Antitoxin HicB from Peptoniphilaceae posed a mixed chemical problem for an antibody. Its binding site combined an acidic helical face, exposed backbone groups along a strand, and loops bearing hydrophobic side chains. Covering hydrophobic surface is generally favorable, but every charge or backbone group stripped of water along the way needs a new partner.

The target sequence was: MKYLKHNGYIGDINFSEEDNLYYGKIQGIYAIVAYDGKNLEELKEDFKEAIKSYEEDFETEKAIKSFDDALVV

The starting antibody Fv was: VH: EVQLVQSGAEVKKPGSSVKVSCKASGYTFRDHAISWVRQAPGQGLEWMGEIIPKYGRTYYAQKFQGRVTITADESTSTAYMELSSLRSEDTAVYYCARALRYVLFNLEYWGQGTLVTVSS VL: NFMLTQPHSVSESPGKTVTISCTRSSGDMNPNLVQWYQQRPGSAPTTVIYRGNKRPSGVPDRFSGSIDSSSNSASLTISGLKTEDEADYYCQSVDQSLNSLVFGGGTKLTVL

Computed backbone of the complex, before any changes:
């Protein structure tokens, strides 16, 4: 899987050699919302929690509209 | 109540290192990035780097790459910034600041600042 | 990367309205990545506006933020100006390509 998907959000998947850590950012939104994990399973859980936090901090309608414009790969 | 309490002022000699601490309270430490920002006397704010405490992922400003190390200790809810090879130009007040939950680079709460003086 | 340009100083009388500009040199200003900080002399900065136009709890509603896409700038507006508003004000945004914070040079507000 090249991208994470949850609740209509898309996130990328990267690996940092320096930090020995998976990481990514939510795509198609105007904020920089980052998540990470020691393995892909932890990465997926952190991605879900980041989405929950983003919705609490930003107006849901703005986030949904921005996500609908996101490029899905 | 969110609080960021920094270590006390330090006087350092050129060529040495300084390590400033930032103890956080009033929130879930691992979920919020901590930025470090400095301000030389009479000057503006200058961003140094940011850490996400959960797994220690860091971002550094290009200017400080190789001289700054930012760390976090979840067990004590404390972030650290260490600046090496100190020069007189590094004399500044050093601030830690907490970002929004999972949102990088959006600073909400600031520590009180730590004066680091570098002199011969 | 880009620069954020602010006027070096602005002044205005108590009770009046002042606007401090912050112009981005390249790339579009993203309102969700714009913050404003107030710094009184000898004190740590405090956030007065985040995400372009939102106020943290405890910040008076006479502080407001806006984005003007035609001039590629953000503005901090302080109405009903008080002597306690005399401070330095910094805008801040993010260079998404470098994953780094960018501060404006700061504006000294004098309340006459």

All structures and effects described here were predictions from a structural model, plausible but never verified by experiment. Numbering is sequential along each chain. Antibody residues are marked heavy or light, and all others belong to the target.

At the start, heavy CDR-H3 paired its backbone with Ile32 and Ala34, with heavy CDR-H2 alongside and the light chain reaching Lys25, Tyr30 and Phe58. Each candidate added one mutation to the best design so far and was compared with it. Only improvements were carried forward.

## Candidate 1: heavy Y102L

Incorporating heavy Y102L was predicted to reduce affinity sharply. This CDR-H3 tyrosine had lain against Asp46, Glu49, Ala50 and Ser53, hydrogen bonding to Asp46 and pairing its backbone with Ala34. Leucine gave no reliable complex, perhaps because it lacked both the broad ring and a side-chain hydrogen-bond donor.

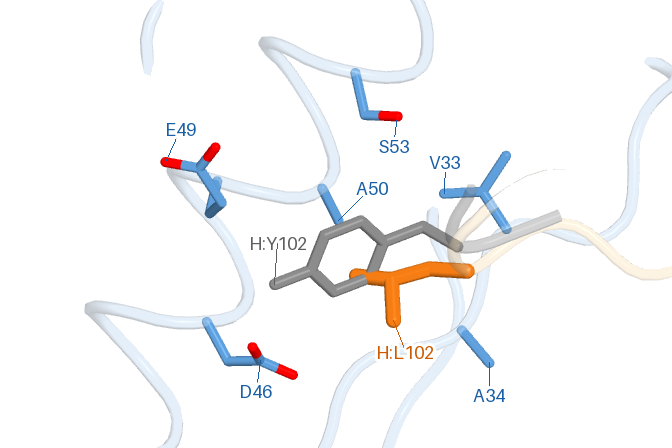
Heavy Y102L is overlaid on the earlier pose, with the old side chain gray, the new one orange, and target residues including Ala34 and Asp46 blue. In every panel, a dashed line is a polar contact in that particular model; a bond that most other predictions lack is treated as absent in the text.

## Candidate 2: heavy Y102D

Heavy Y102D likely made the antibody a much looser binder, and the model could not place it with confidence. Aspartate removed the ring and probably brought an unwelcome negative charge toward Asp46 and Glu49.

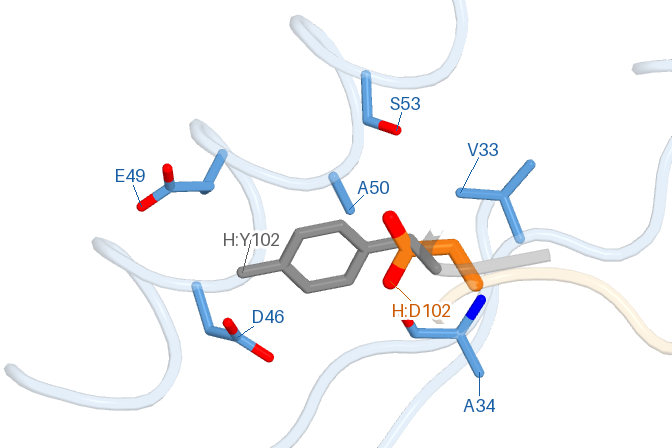
Heavy Y102D is shown with Ala34, Asp46 and Glu49.

## Candidate 3: heavy R101H

With heavy R101H, predicted binding was essentially unaffected, and arginine stayed. Histidine kept this CDR-H3 position's backbone hydrogen bond and packing with Ser53 but lost the contacts with Glu49, including a salt bridge. Heavy Arg57 newly touched Asp36. The salt bridge therefore seemed dispensable.

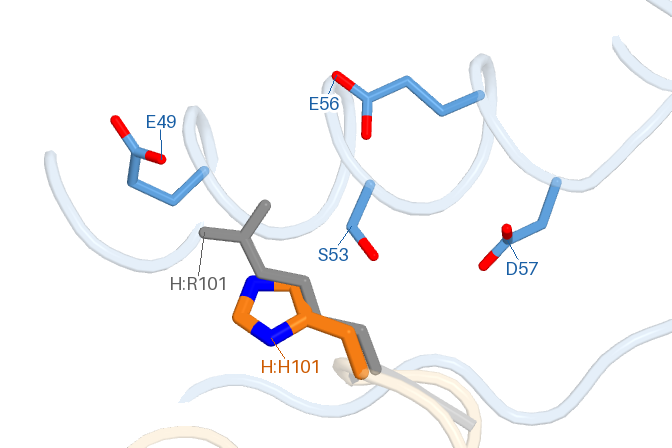
Heavy R101H is shown with Glu49 and Ser53.

## Candidate 4: heavy L104V

Incorporating heavy L104V was expected to reduce affinity. This CDR-H3 leucine had paired its backbone with Ile32 and rested against Ile32 and Ala34. Valine yielded no dependable pose. Being shorter and branched nearer the backbone, it may have covered that hydrophobic patch poorly.

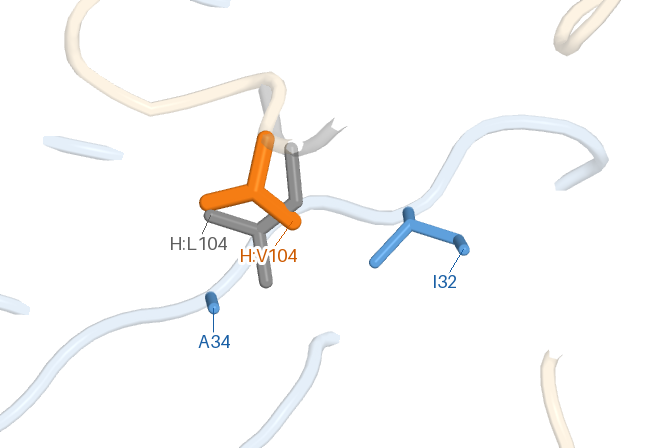
Heavy L104V is shown with Ile32 and Ala34.

## Candidate 5: heavy R57I

Heavy R57I made the antibody a far looser binder in the model, leaving its placement uncertain. The CDR-H2 arginine had leaned on Leu21 and Tyr23. Isoleucine offered hydrophobic surface too, so the loss suggested that arginine's reach or charge mattered.

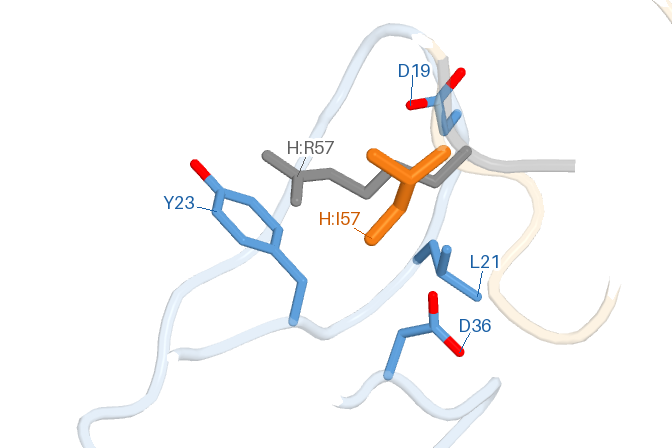
Heavy R57I is overlaid on the earlier pose with Leu21, Tyr23 and Asp36.

## Candidate 6: heavy R101L

With heavy R101L, predicted binding suffered. Arginine had engaged Glu49 and Ser53, whereas leucine produced no trustworthy structure. Since histidine had been tolerated, this position by the acidic helix plausibly needed polarity more than one particular salt bridge.

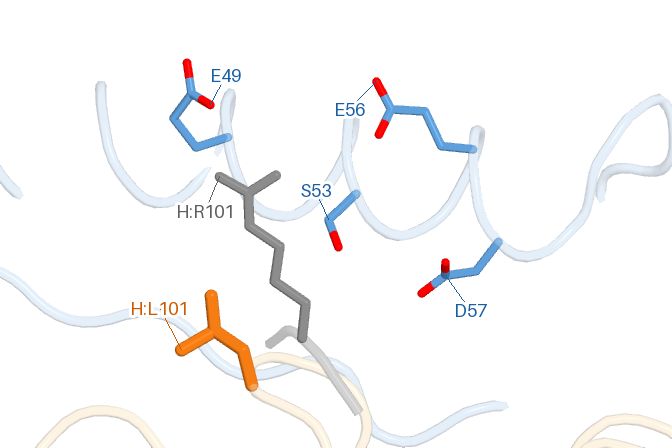
Heavy R101L is shown with Glu49, Ser53 and Asp57.

## Candidate 7: heavy Y102W

Incorporating heavy Y102W lowered predicted affinity. Tryptophan reproduced tyrosine's helix packing and its hydrogen bonds to Ala34 and Asp46. However, neighboring heavy Arg101 lost its salt bridge to Glu49 and its backbone hydrogen bond to Ser53, suggesting that the larger ring disturbed the loop.

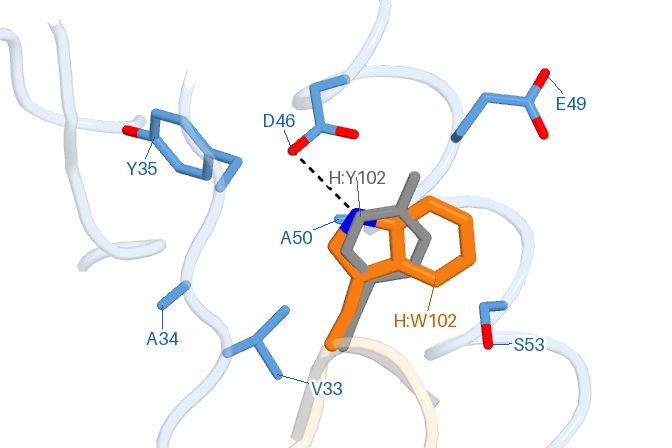
Heavy Y102W is shown with Ala34, Asp46, Glu49 and Ser53.

## Candidate 8: heavy V103D

Heavy V103D was predicted to make a much looser binder. The CDR-H3 valine had touched Phe58, and no convincing pose emerged with aspartate. Removing water from a carboxylate beside that nonpolar ring would probably have been costly.

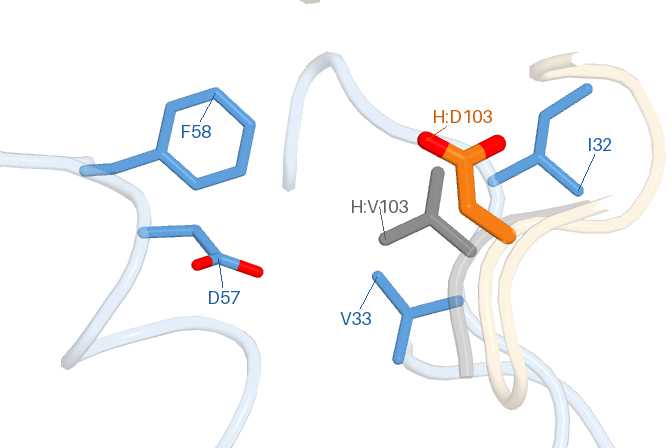
Heavy V103D is shown with Val33, Asp57 and Phe58.

## Candidate 9: light Q96R

With light Q96R, predicted binding improved, and this became the best design so far. In CDR-L3, glutamine had simply rested against Ile32. Arginine kept that contact, added packing against Tyr30, and hydrogen bonded to the backbones of Ile29 and Tyr30. Its long reach and multiple donors apparently suited the loop's carbonyls, outweighing the contact that light Asn32 lost with Tyr30.

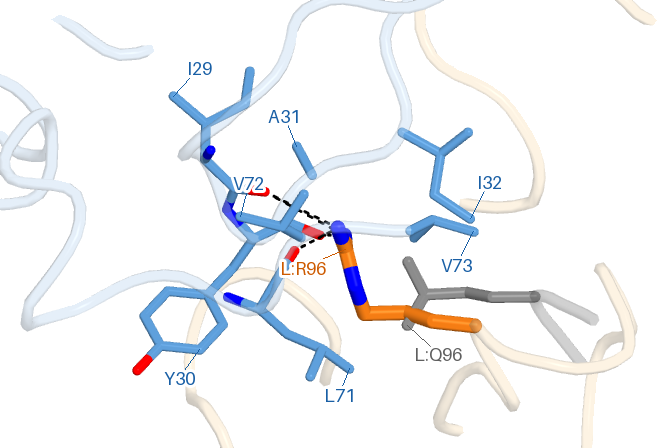
Light Q96R is shown with Ile29, Tyr30, Ala31 and Ile32.

## Candidate 10: heavy Y102F

Incorporating heavy Y102F was predicted to reduce affinity greatly, and no reliable complex formed. Phenylalanine kept the ring that had covered the helix and lacked only the hydroxyl. This pointed to the hydrogen bond with Asp46, especially as tryptophan, the only replacement to keep it, had incurred the mildest penalty.

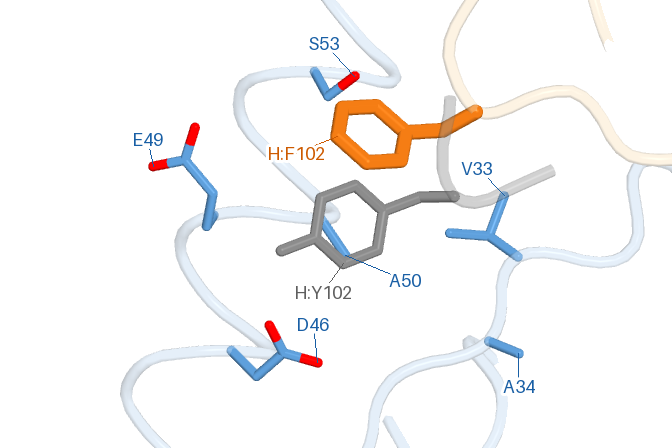
Heavy Y102F is overlaid on the earlier pose with Asp46, Glu49 and Ala50.

## Candidate 11: heavy L104V

Heavy L104V, now alongside light Arg96, likely made a far looser binder. Once more the model found no secure pose, reinforcing the inference that leucine's shape fitted Ile32 and Ala34 better.

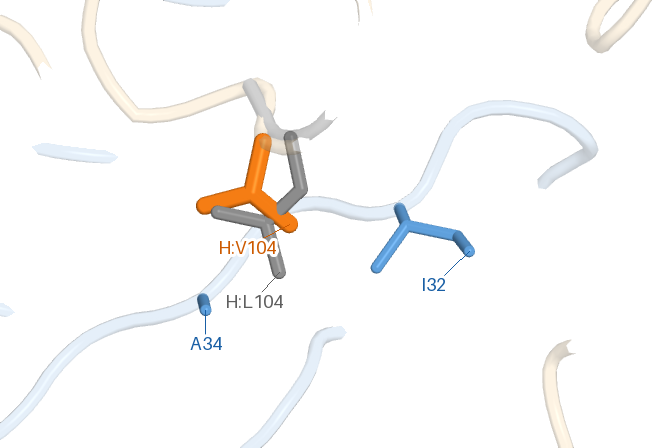
Heavy L104V is shown beside Ile32 and Ala34.

## Candidate 12: heavy R57I

When heavy R57I was retried, predicted binding suffered badly. Isoleucine touched Tyr23 just as arginine had, but nearby contacts changed. Heavy Lys54 traded its Asp46 salt bridge for packing against Asp36, and heavy Tyr55 lost Gly37 and Lys38. Arginine may thus have helped seat the whole of CDR-H2.

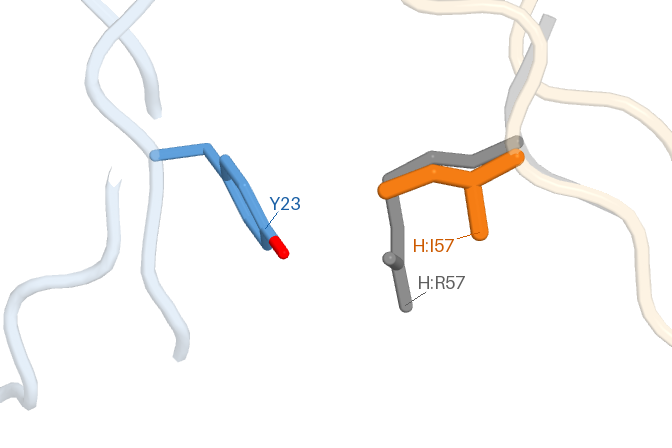
Heavy R57I is shown with Tyr23, the old binder overlaid on the new pose.

## Candidate 13: heavy R101F

Incorporating heavy R101F cut predicted affinity steeply. Arginine had packed against Glu49 and formed a salt bridge with it, while phenylalanine left the pose unresolved. As with leucine, a nonpolar side chain seemed ill suited to the acidic helix.

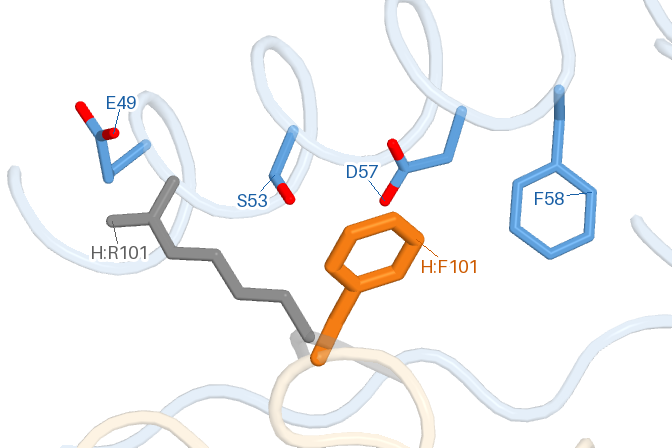
Heavy R101F is overlaid on the earlier pose with Glu49, Ser53 and Asp57.

## Candidate 14: light N30G

Light N30G was predicted to make a much tighter binder and was carried forward. The CDR-L1 asparagine had lain against Tyr30, which glycine only grazed. Elsewhere, heavy Arg101 moved its salt bridge from Glu49 to Asp46, and heavy Lys54 lost its own bridge to Asp46. Heavy Arg57 gained contact with Asp36, and heavy Val103 with Val33.

The local contacts did not explain the gain. Glycine's small size and backbone freedom may have let the whole interface settle differently.

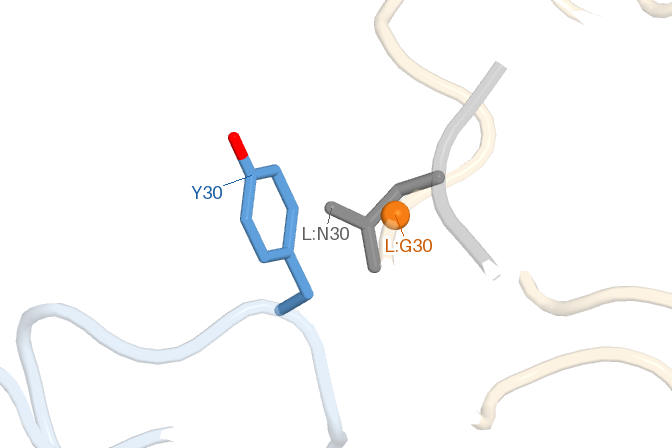
Light N30G is shown with Tyr30.

## Candidate 15: light N99D

With light N99D, predicted binding improved, and the mutation was kept. This CDR-L3 position's hydrogen bond to Lys25 became a salt bridge. Aspartate closely matches asparagine in shape, so the complementary charge was the likely cause.

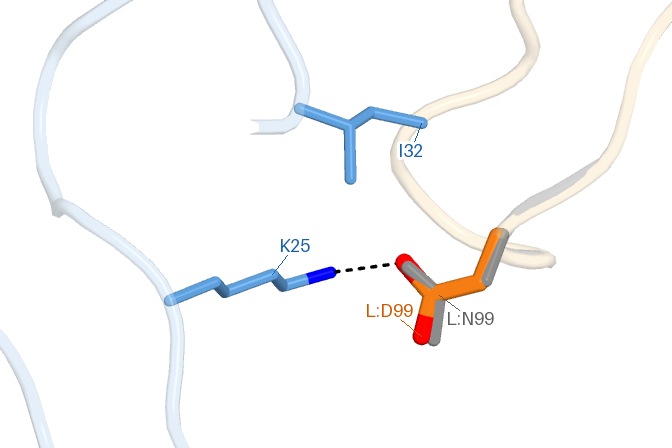
Light N99D is shown with Lys25 and Ile32.

## Candidate 16: light D28Y

Incorporating light D28Y left predicted affinity about the same, so aspartate stayed. Both residues packed against Tyr30 from CDR-L1, but only aspartate hydrogen bonded to it. Contact between the rings may have offset the lost bond.

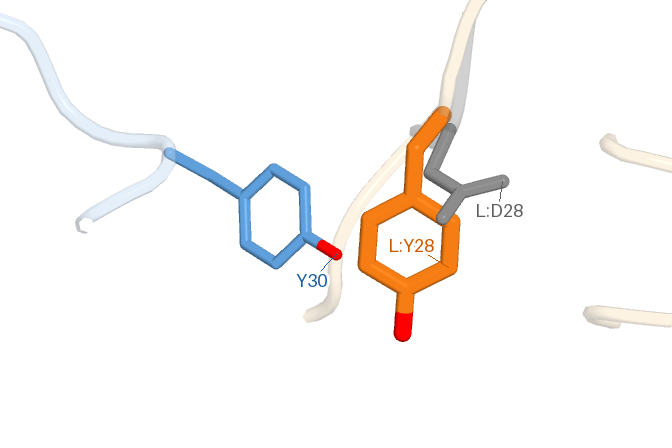
Light D28Y is shown with Tyr30.

## Candidate 17: heavy L100F

Heavy L100F made a looser binder in the model and was dropped. The CDR-H3 leucine had nestled against Phe58, whereas phenylalanine merely brushed Asp57. Heavy Lys54 regained its Asp46 salt bridge, but heavy Val103 lost Val33 and light Asn32 lost a hydrogen bond to the Glu59 backbone. The bulkier ring probably fitted poorly and shifted the surrounding loops.

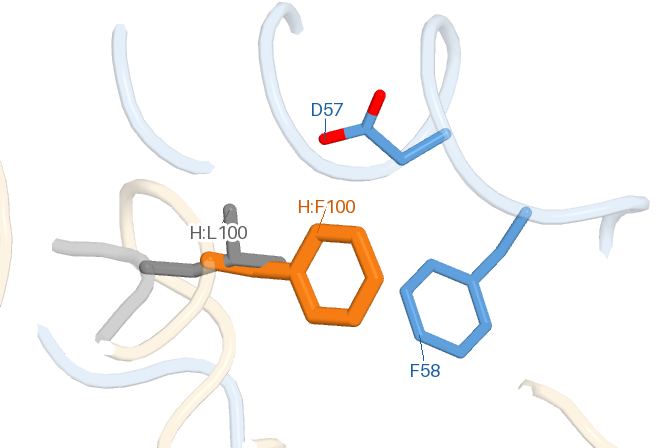
Heavy L100F is shown with Asp57 and Phe58.

## What the predictions favored

The best design overall combined light Q96R, N30G and N99D and was predicted to bind far better than the start, with a confidently modelled interface.

Its sequence was: VH: EVQLVQSGAEVKKPGSSVKVSCKASGYTFRDHAISWVRQAPGQGLEWMGEIIPKYGRTYYAQKFQGRVTITADESTSTAYMELSSLRSEDTAVYYCARALRYVLFNLEYWGQGTLVTVSS VL: NFMLTQPHSVSESPGKTVTISCTRSSGDMGPNLVQWYQQRPGSAPTTVIYRGNKRPSGVPDRFSGSIDSSSNSASLTISGLKTEDEADYYCQSVDRSLDSLVFGGGTKLTVL

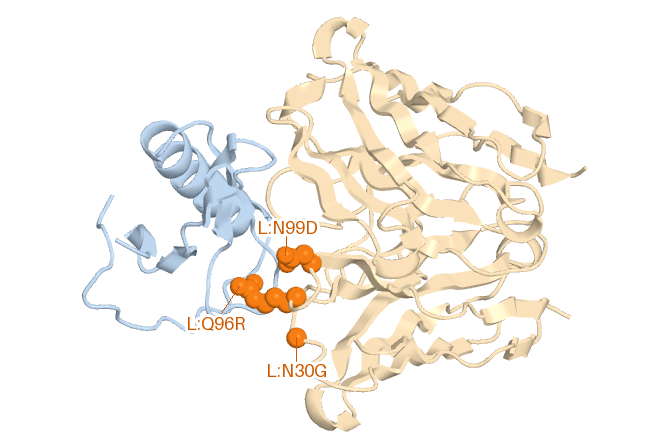
The final complex is shown with the target pale blue, the antibody pale orange, and side chains differing from the start as orange spheres.

The predictions favored a heavy CDR-H3 whose backbone paired with Ile32 and Ala34. Heavy position 102 called for a ring able to donate a hydrogen bond to Asp46, preferably tyrosine. Aliphatic side chains suited the hydrophobic patches: heavy Leu104 against Ile32 and Ala34, and heavy Leu100 and heavy Val103 against Phe58. Heavy position 101 preferred a polar residue, arginine or histidine. In CDR-H2, heavy Tyr55 hydrogen bonded to Glu42, while heavy Arg57 covered Leu21 and Tyr23 and ended in a salt bridge with Asp36.

On the light chain, the predictions favored glycine at 30, aspartate at 99 opposite Lys25, and arginine at 96, which finally bonded to the backbones of Ile26, Ile29 and Ala31 despite the like charge of nearby Lys25.

The heavy-chain changes they argued against were nonpolar residues at 57 or 101, acids at 102 or 103, loss of the donor at 102, extra bulk at 100 or 102, and a shorter side chain at 104.